# A nanobody interface on a DUF4926 domain

A phenylalanine near the start of the chain offers the only aromatic ring in the site studied here. It belongs to the target, a DUF4926 domain-containing protein from Paenibacillaceae, and shares a largely hydrophobic surface with several valines and a glutamate. The binder is a nanobody, numbered sequentially along its chain rather than by an antibody scheme. All structures and binding effects described here come from calculation and still await testing at the bench.

Target sequence: MERSIIVKFEIFDVVRLLKDFDDEGVLTGEVATIVEVYTLPREGYELEFVGEGGITKALFAVGPDDIELCI

Starting nanobody: QVQLQESGGGLVQPGGSLRLSCSASGSIDRIFLGGWYRQALGKQRELVANILSSGGASYIDSVKGRFTISRDNAKNMVYLQMNSLKPEDTAVYFCNAIASDSLKGKRIFRYWGQGTQVTVSS

Modelled complex:
Amino acid sequence: MERSIIVKFEIFDVVRLLKDFDDEGVLTGEVATIVEVYTLPREGYELEFVGEGGITKALFAVGPDDIELCI
Amino acid sequence: QVQLQESGGGLVQPGGSLRLSCSASGSIDRIFLGGWYRQALGKQRELVANILSSGGASYIDSVKGRFTISRDNAKNMVYLQMNSLKPEDTAVYFCNAIASDSLKGKRIFRYWGQGTQVTVSS
């Protein structure tokens, strides 16, 4: 029997950080796009942060409580 | 203010090609997600393609292999190359962007262009 997996956010959602990630060089309020959604080992979201000139500034995973929808 | 303007639409025969361009101008800071949507007469607006700042792209099944979305981050341009056009591709094509506004505290908004008509007909 296959279970539905409910996630808080979807791929391509644009979100903002609710806490600092100093090791990744990004701070609370910075904006990212979800590029991947994970369900194992737990709900997680790969974020792409866009720097000056449109370059990828950072790329790493966070939990659902670390972000909120921008729009 | 941020403004999106499409160009490159027109009339083309089946099997032909068109390249749509979208220029983002004004107080734009960064485009997080660019995209193209289309709306045929009497139908709902539907997504065609999305593109990330990094160039990663996704497409609806009906256009895969025929359409290519791309972007030029330095010029704030988003493009849609449409090859092997079919009558069912006839629609108004809208540029879409989720972007920050440099004059509004870098707040994030979803912006739409005015649309450009693409007609594929013998």

At the outset, the binder's CDR2 loop lies across target Phe12, Thr33, Val35 and Glu48. CDR1 meets target Phe12, Val31 and Val50, and CDR3 reaches Val14, Val31, Cys70 and Ile71. Each mutant is compared with the baseline, the best design up to that point. Mutated residues always belong to the binder, and the residues they touch to the target.

## The surface around target Val31 and Val50

The first mutant is Arg30→Lys/Phe32→Tyr/Ser53→Ala. All three original residues touch target Val50. Arg30 also hydrogen-bonds to its backbone, Phe32 reaches Val31, and Ser53 bonds to the backbone of Gly54. Computed binding goes up, and this mutant becomes the baseline. Lys30 keeps the backbone bond and leans on target Gly51, Tyr32 covers the same valines, and Ala53 stays against Val50. The serine's hydrogen bond thus seems dispensable, although no single mutation can take the credit.

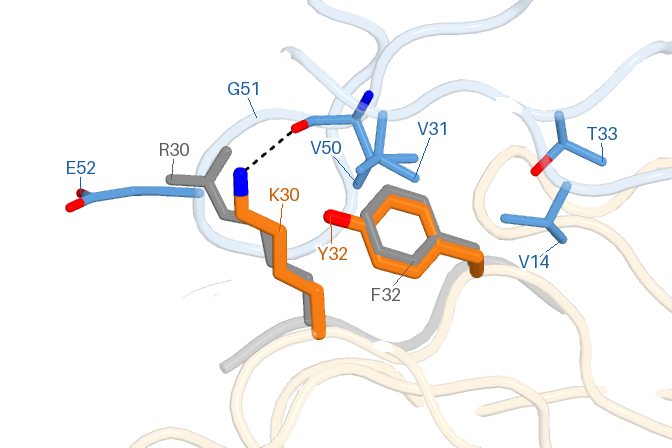
Phe32→Tyr and Arg30→Lys near target Val31, Val50 and Gly51, with old side chains in gray, new ones in orange and target residues in blue. Dashes in these pictures mark polar contacts in a single prediction; some don't hold up in repeat predictions, and the text doesn't count them.

Ile108→Val shortens a CDR3 residue that rests against target Val31 and Cys70. The mutant is predicted to bind more tightly and is carried forward. Valine keeps both contacts, and binder Tyr32 now also reaches target Val14. Removing one carbon may let the neighbouring loops settle closer to the surface.

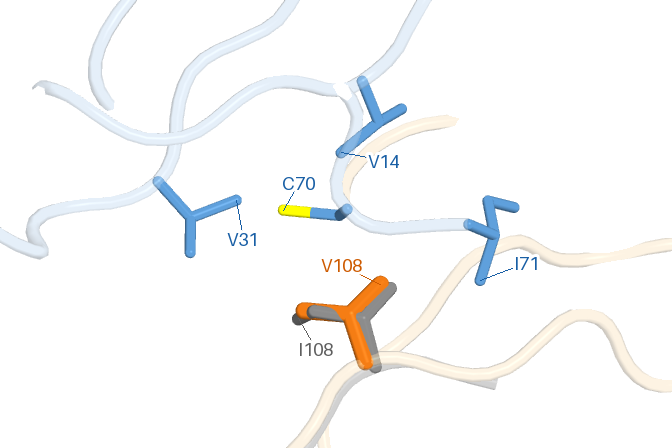
Ile108→Val beside target Val14, Val31, Cys70 and Ile71.

## CDR2 and the region of target Phe12

Leu52→Lys/Val108→Leu alters two hydrophobic contacts, one with target Phe12, Thr33 and Val35, the other with Val31 and Cys70. Computed binding falls sharply, so the baseline stands. The nanobody adopts a different pose, in which Lys52 forms salt bridges with target Glu10 and Asp13 and Leu108 only grazes Phe12. A charge may be hard to bury in the original site, though the leucine could share the blame.

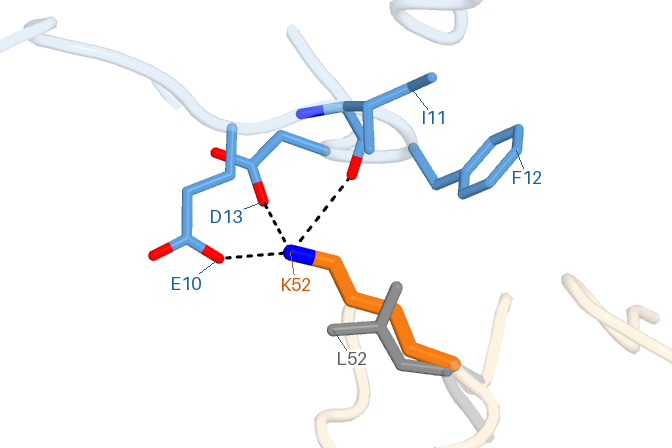
Leu52→Lys near target Glu10, Phe12 and Asp13, with the old binder laid onto the new pose.

In Leu33→Val/Ser58→Arg, both original residues touch target Phe12. The pair is expected to help, and it joins the baseline. Both replacements still meet the ring, and Arg58 extends to target Ile11. The long aliphatic stem of arginine plausibly covers surface that serine cannot reach, but its effect is not separated from that of the valine.

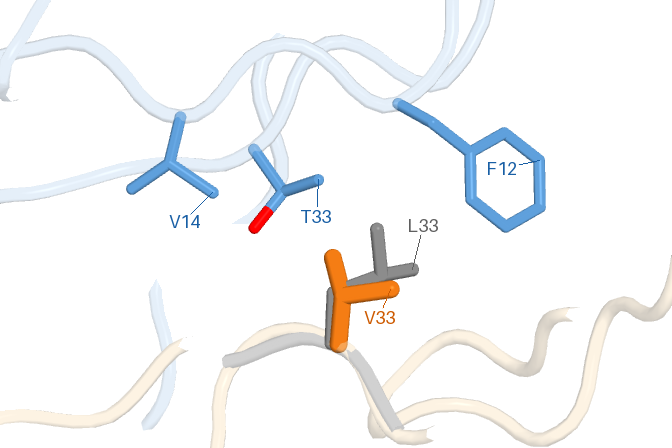
Leu33→Val beside target Phe12, Val14 and Thr33.

Asn50→Arg/Ser54→Asn replaces an asparagine lying against target Phe12 and a serine that hydrogen-bonds to Glu48. This mutant is predicted to bind far more weakly and is set aside. Arg50 still touches the ring, but Asn54 meets the glutamate without bonding to it, and binder Leu52 loses target Thr33. The missing hydrogen bond is a likely cost, perhaps compounded by crowding from the arginine.

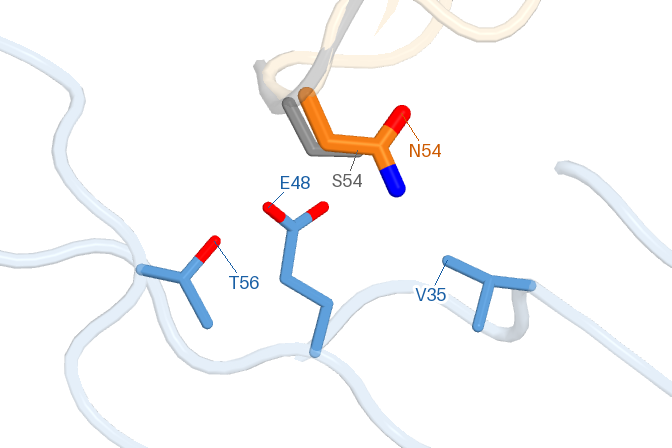
Ser54→Asn near target Val35, Glu48 and Thr56.

Gly56→Arg adds a side chain where the binder only brushes target Phe12. Computed binding goes down, and the baseline is unchanged. The arginine reaches target Val35, but binder Val33 loses Phe12 and framework Asn73 loses target Gly54. The new contact may come at the price of shifting the rest of the interface.

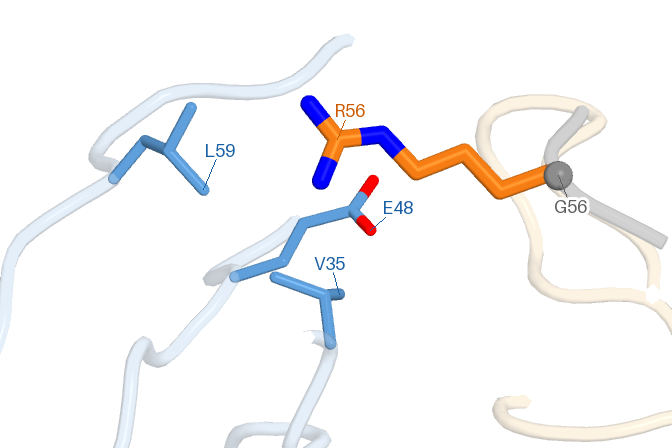
Gly56→Arg near target Val35, Glu48 and Leu59.

Gly34→Met/Leu52→Val/Gly56→Arg combines that arginine with two other mutations. Gly34 has no lasting target contact, while Leu52 sits against Phe12, Thr33 and Val35. The combination is predicted to bind more tightly, and all three mutations enter the baseline. Val52 keeps the leucine's partners and adds target Glu48, and Arg56 spans Phe12 and Val35, although binder Val33 again loses the ring. Since the arginine alone is unfavourable, one or both of its companions must make the difference. The smaller valine may leave it room, or Met34, which makes no steady contact with the target, may support the loops from within.

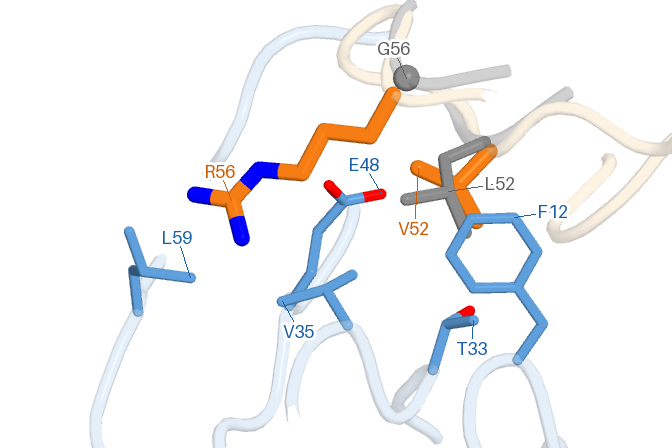
Leu52→Val and Gly56→Arg against target Phe12, Thr33, Val35 and Glu48.

## CDR3 and the patch at target Val14 and Ile71

Arg110→Ser trims a residue that just skims target Ile71. Computed binding is essentially unchanged, and the baseline keeps its arginine. Serine is equally peripheral, which suggests that this position contributes little, even though binder Arg56 loses its contact with target Val35.

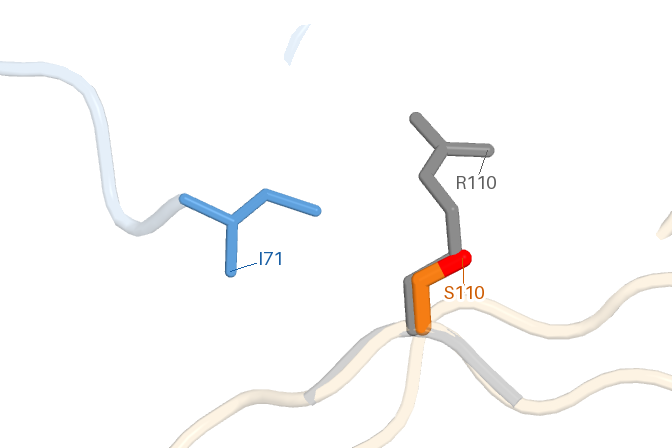
Arg110→Ser beside target Ile71.

The next mutant is Ile51→Arg/Arg56→Ile/Ile98→Leu. Ile51 scarcely meets target Phe12, Arg56 lies on Phe12 and Val35, and Ile98 rests on Val14 and Ile71. The mutations are expected to hurt badly and are dropped. Each replacement keeps the same partners, and binder Asn73 loses target Gly54 while small gains appear elsewhere, so the contacts explain little. Position 51 usually faces into a nanobody's fold, where arginine could be disruptive.

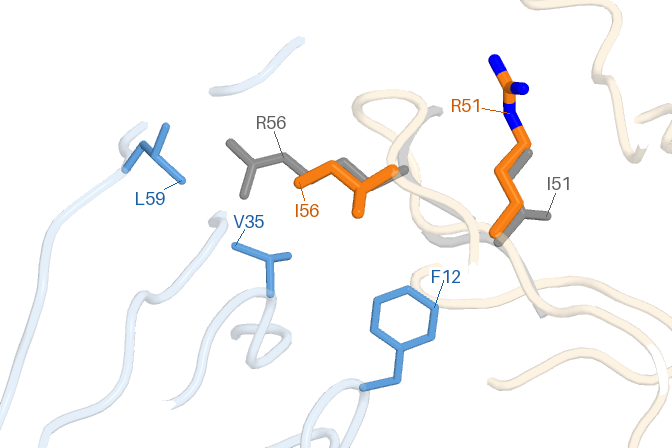
Arg56→Ile and Ile51→Arg near target Phe12, Val35 and Leu59.

Tyr32→Trp/Arg56→Tyr/Ile98→Leu changes the ring covering target Val14, Val31 and Val50, along with the same contacts at Phe12 and Val35 and at Val14 and Ile71. Computed binding drops steeply, leaving the baseline in place. Trp32 gains target Ala32 and a hydrogen bond to the Val31 backbone but gives up Val50, and Tyr56 misses Val35. The bulkier rings may fit the valines less well. Leu98 keeps its partners, yet it appears in this mutant and the previous one and cannot be cleared.

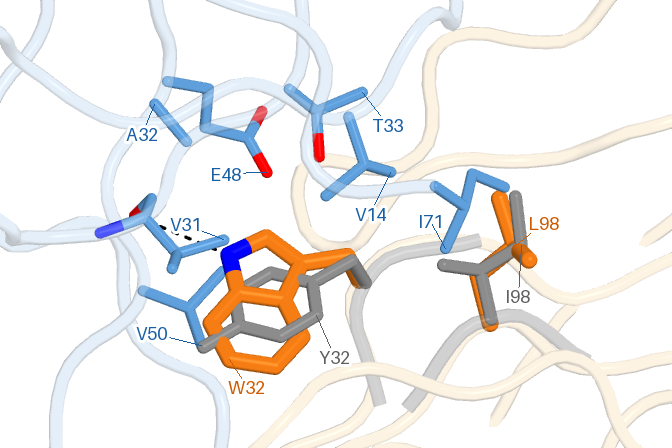
Tyr32→Trp and Ile98→Leu among target Val14, Val31, Ala32, Val50 and Ile71.

Ala53→Leu/Ile98→Tyr enlarges two side chains. Ala53 touches target Val50 and bonds through its backbone to Glu48, while Ile98 covers Val14 and Ile71. The mutant is predicted to bind much more weakly and is not kept. Tyr98 retains its partners, and Leu53 spreads over target Glu48, Val50, Gly54 and Ile55 but loses the backbone bond. Binder Val52 also leaves target Thr33, and Asn73 leaves Gly54, as if the added bulk props the surfaces apart.

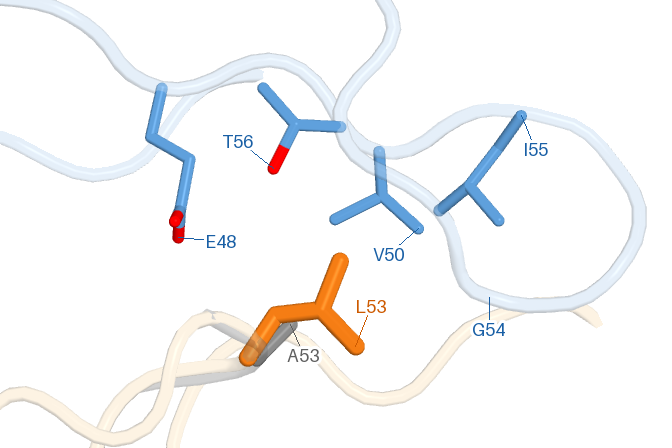
Ala53→Leu near target Glu48, Val50, Gly54 and Ile55.

## The target strand carrying Glu48 and Val50, and its flanks

Ala53→Arg/Arg58→Ser/Val108→Leu alters the alanine at target Glu48 and Val50, the arginine at Ile11 and Phe12, and the valine at Val31, Cys70 and Ile71. Computed binding goes down by a wide margin, and the baseline remains. The model finds no reliable placement for the nanobody, so the loss cannot be traced to particular contacts.

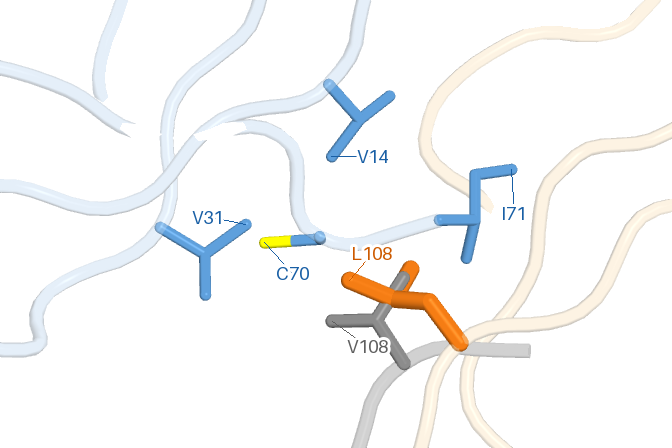
Val108→Leu shown with target Val14, Val31, Cys70 and Ile71.

Ala53→Arg/Ser54→Ala replaces both residues that hydrogen-bond to target Glu48. The pair is expected to hurt greatly and is discarded. Arg53 lies against target Val50 and Gly54 without forming a salt bridge to the glutamate, and Ala54 has no hydroxyl to offer it. Both bonds disappear, as do the contacts of binder Tyr32 with target Val50 and Asn73 with Gly54. A nearby positive charge apparently cannot stand in for well-placed hydrogen bonds.

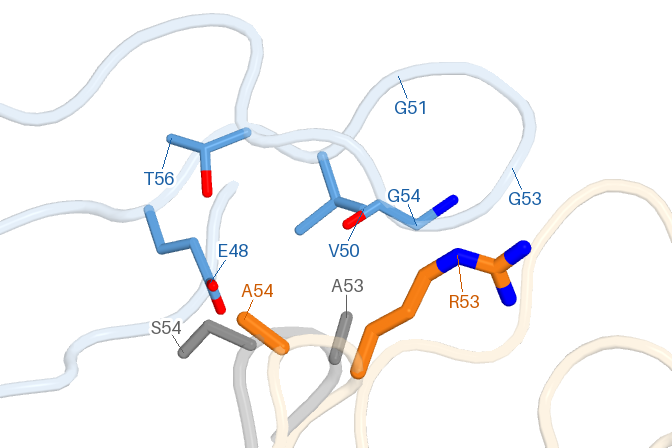
Ala53→Arg and Ser54→Ala near target Glu48, Val50, Gly54 and Thr56.

In Lys30→Gly/Ala57→Leu/Arg58→Ser, the original lysine touches target Val50 and bonds to its backbone, the alanine grazes Phe12, and the arginine covers Ile11 and Phe12. Much weaker binding is predicted, so the baseline holds. Gly30 makes no stable contact, and Leu57 and Ser58 hardly reach the ring. Removing long side chains from both flanks probably accounts for the loss.

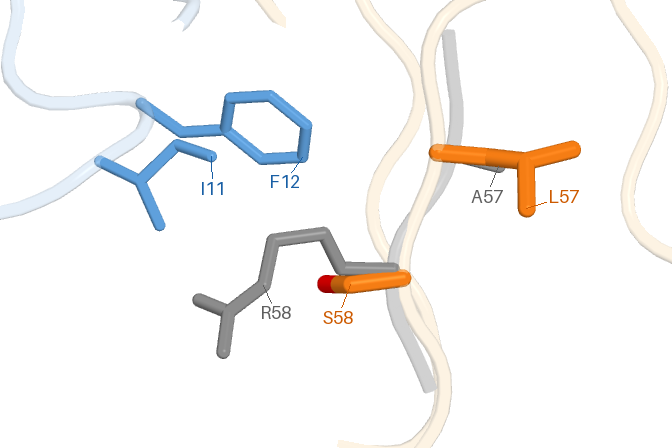
Arg58→Ser and Ala57→Leu beside target Ile11 and Phe12.

Tyr32→Gly/Ile51→Pro/Phe109→Trp changes the ring over target Val14, Val31 and Val50, plus two residues that only brush Phe12 and Ile71, respectively. Computed binding declines severely, and none of the mutations is retained. No trustworthy pose emerges. Glycine would leave the valines uncovered and proline could distort the base of CDR2, but both explanations are conjecture.

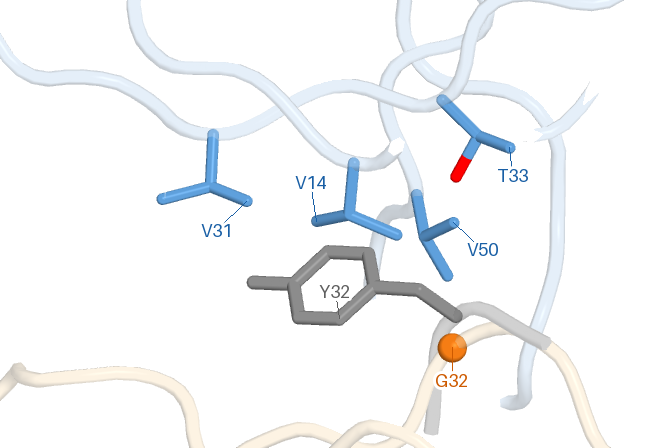
Tyr32→Gly near target Val14, Val31, Thr33 and Val50, with the mutant laid onto the earlier design's pose.

Lys30→Arg/Ala57→Thr/Ile98→Arg replaces the lysine bonded to target Val50, the alanine at the margin of Phe12, and the isoleucine on Val14 and Ile71. This mutant is predicted to bind far more weakly and does not displace the baseline. Arg30 adds a bond to the backbone of target Gly51, and Thr57 stays marginal. Arg98 keeps Val14 but loses Ile71, and binder Val52 loses target Thr33. A charge on this hydrophobic patch is the likeliest cause, though it is not tested alone.

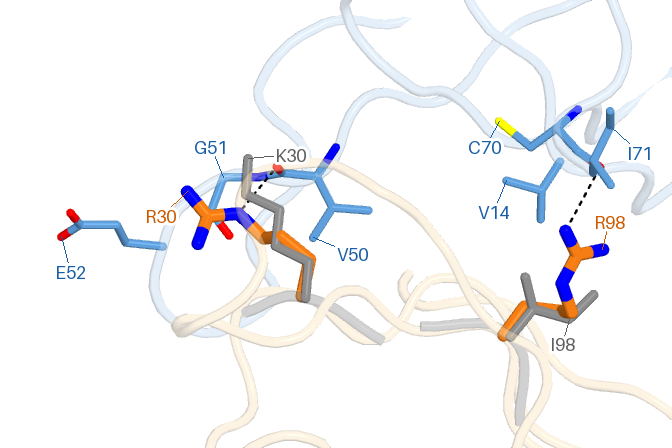
Lys30→Arg and Ile98→Arg near target Val14, Val50, Gly51 and Ile71.

## What the target asks of a binder

The best design carries Arg30→Lys/Phe32→Tyr/Leu33→Val/Gly34→Met/Leu52→Val/Ser53→Ala/Gly56→Arg/Ser58→Arg/Ile108→Val. It is predicted to bind far more tightly than the starting nanobody, with a confidently modelled interface.

Final nanobody: QVQLQESGGGLVQPGGSLRLSCSASGSIDKIYVMGWYRQALGKQRELVANIVASGRARYIDSVKGRFTISRDNAKNMVYLQMNSLKPEDTAVYFCNAIASDSLKGKRVFRYWGQGTQVTVSS

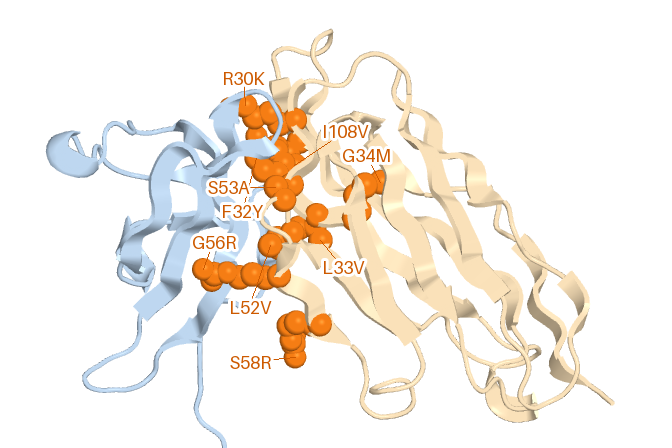
The whole final complex, with the target in pale blue, the binder in pale orange and side chains that differ from the start as orange spheres.

The predictions favour compact, branched hydrophobic side chains at the centre of the interface: binder Val52 against target Phe12, Thr33 and Val35, Ile98 against Val14 and Ile71, and Val108 against Val31, Cys70 and Ile71. Binder Tyr32 supplies a single ring spanning target Val14, Val31 and Val50. Target Glu48 appears best served by small residues, with hydrogen bonds from the backbone of binder Ala53 and from Ser54.

Long, charged side chains suit the margins, with binder Lys30 at the target's Val50 backbone and Arg58 over Ile11 and Phe12. Arg56 is favoured only in company, here with Val52 and Met34.

The predictions argue against charge at binder positions 52 and 98, extra bulk at 53 and 108, replacement of Ile51 or Ser54, and removal or enlargement of the ring at 32. These warnings come from combined mutations, so they are less certain for any one position. Throughout, the models favour a close fit that preserves the bonds to target Glu48 over larger side chains that merely add contacts.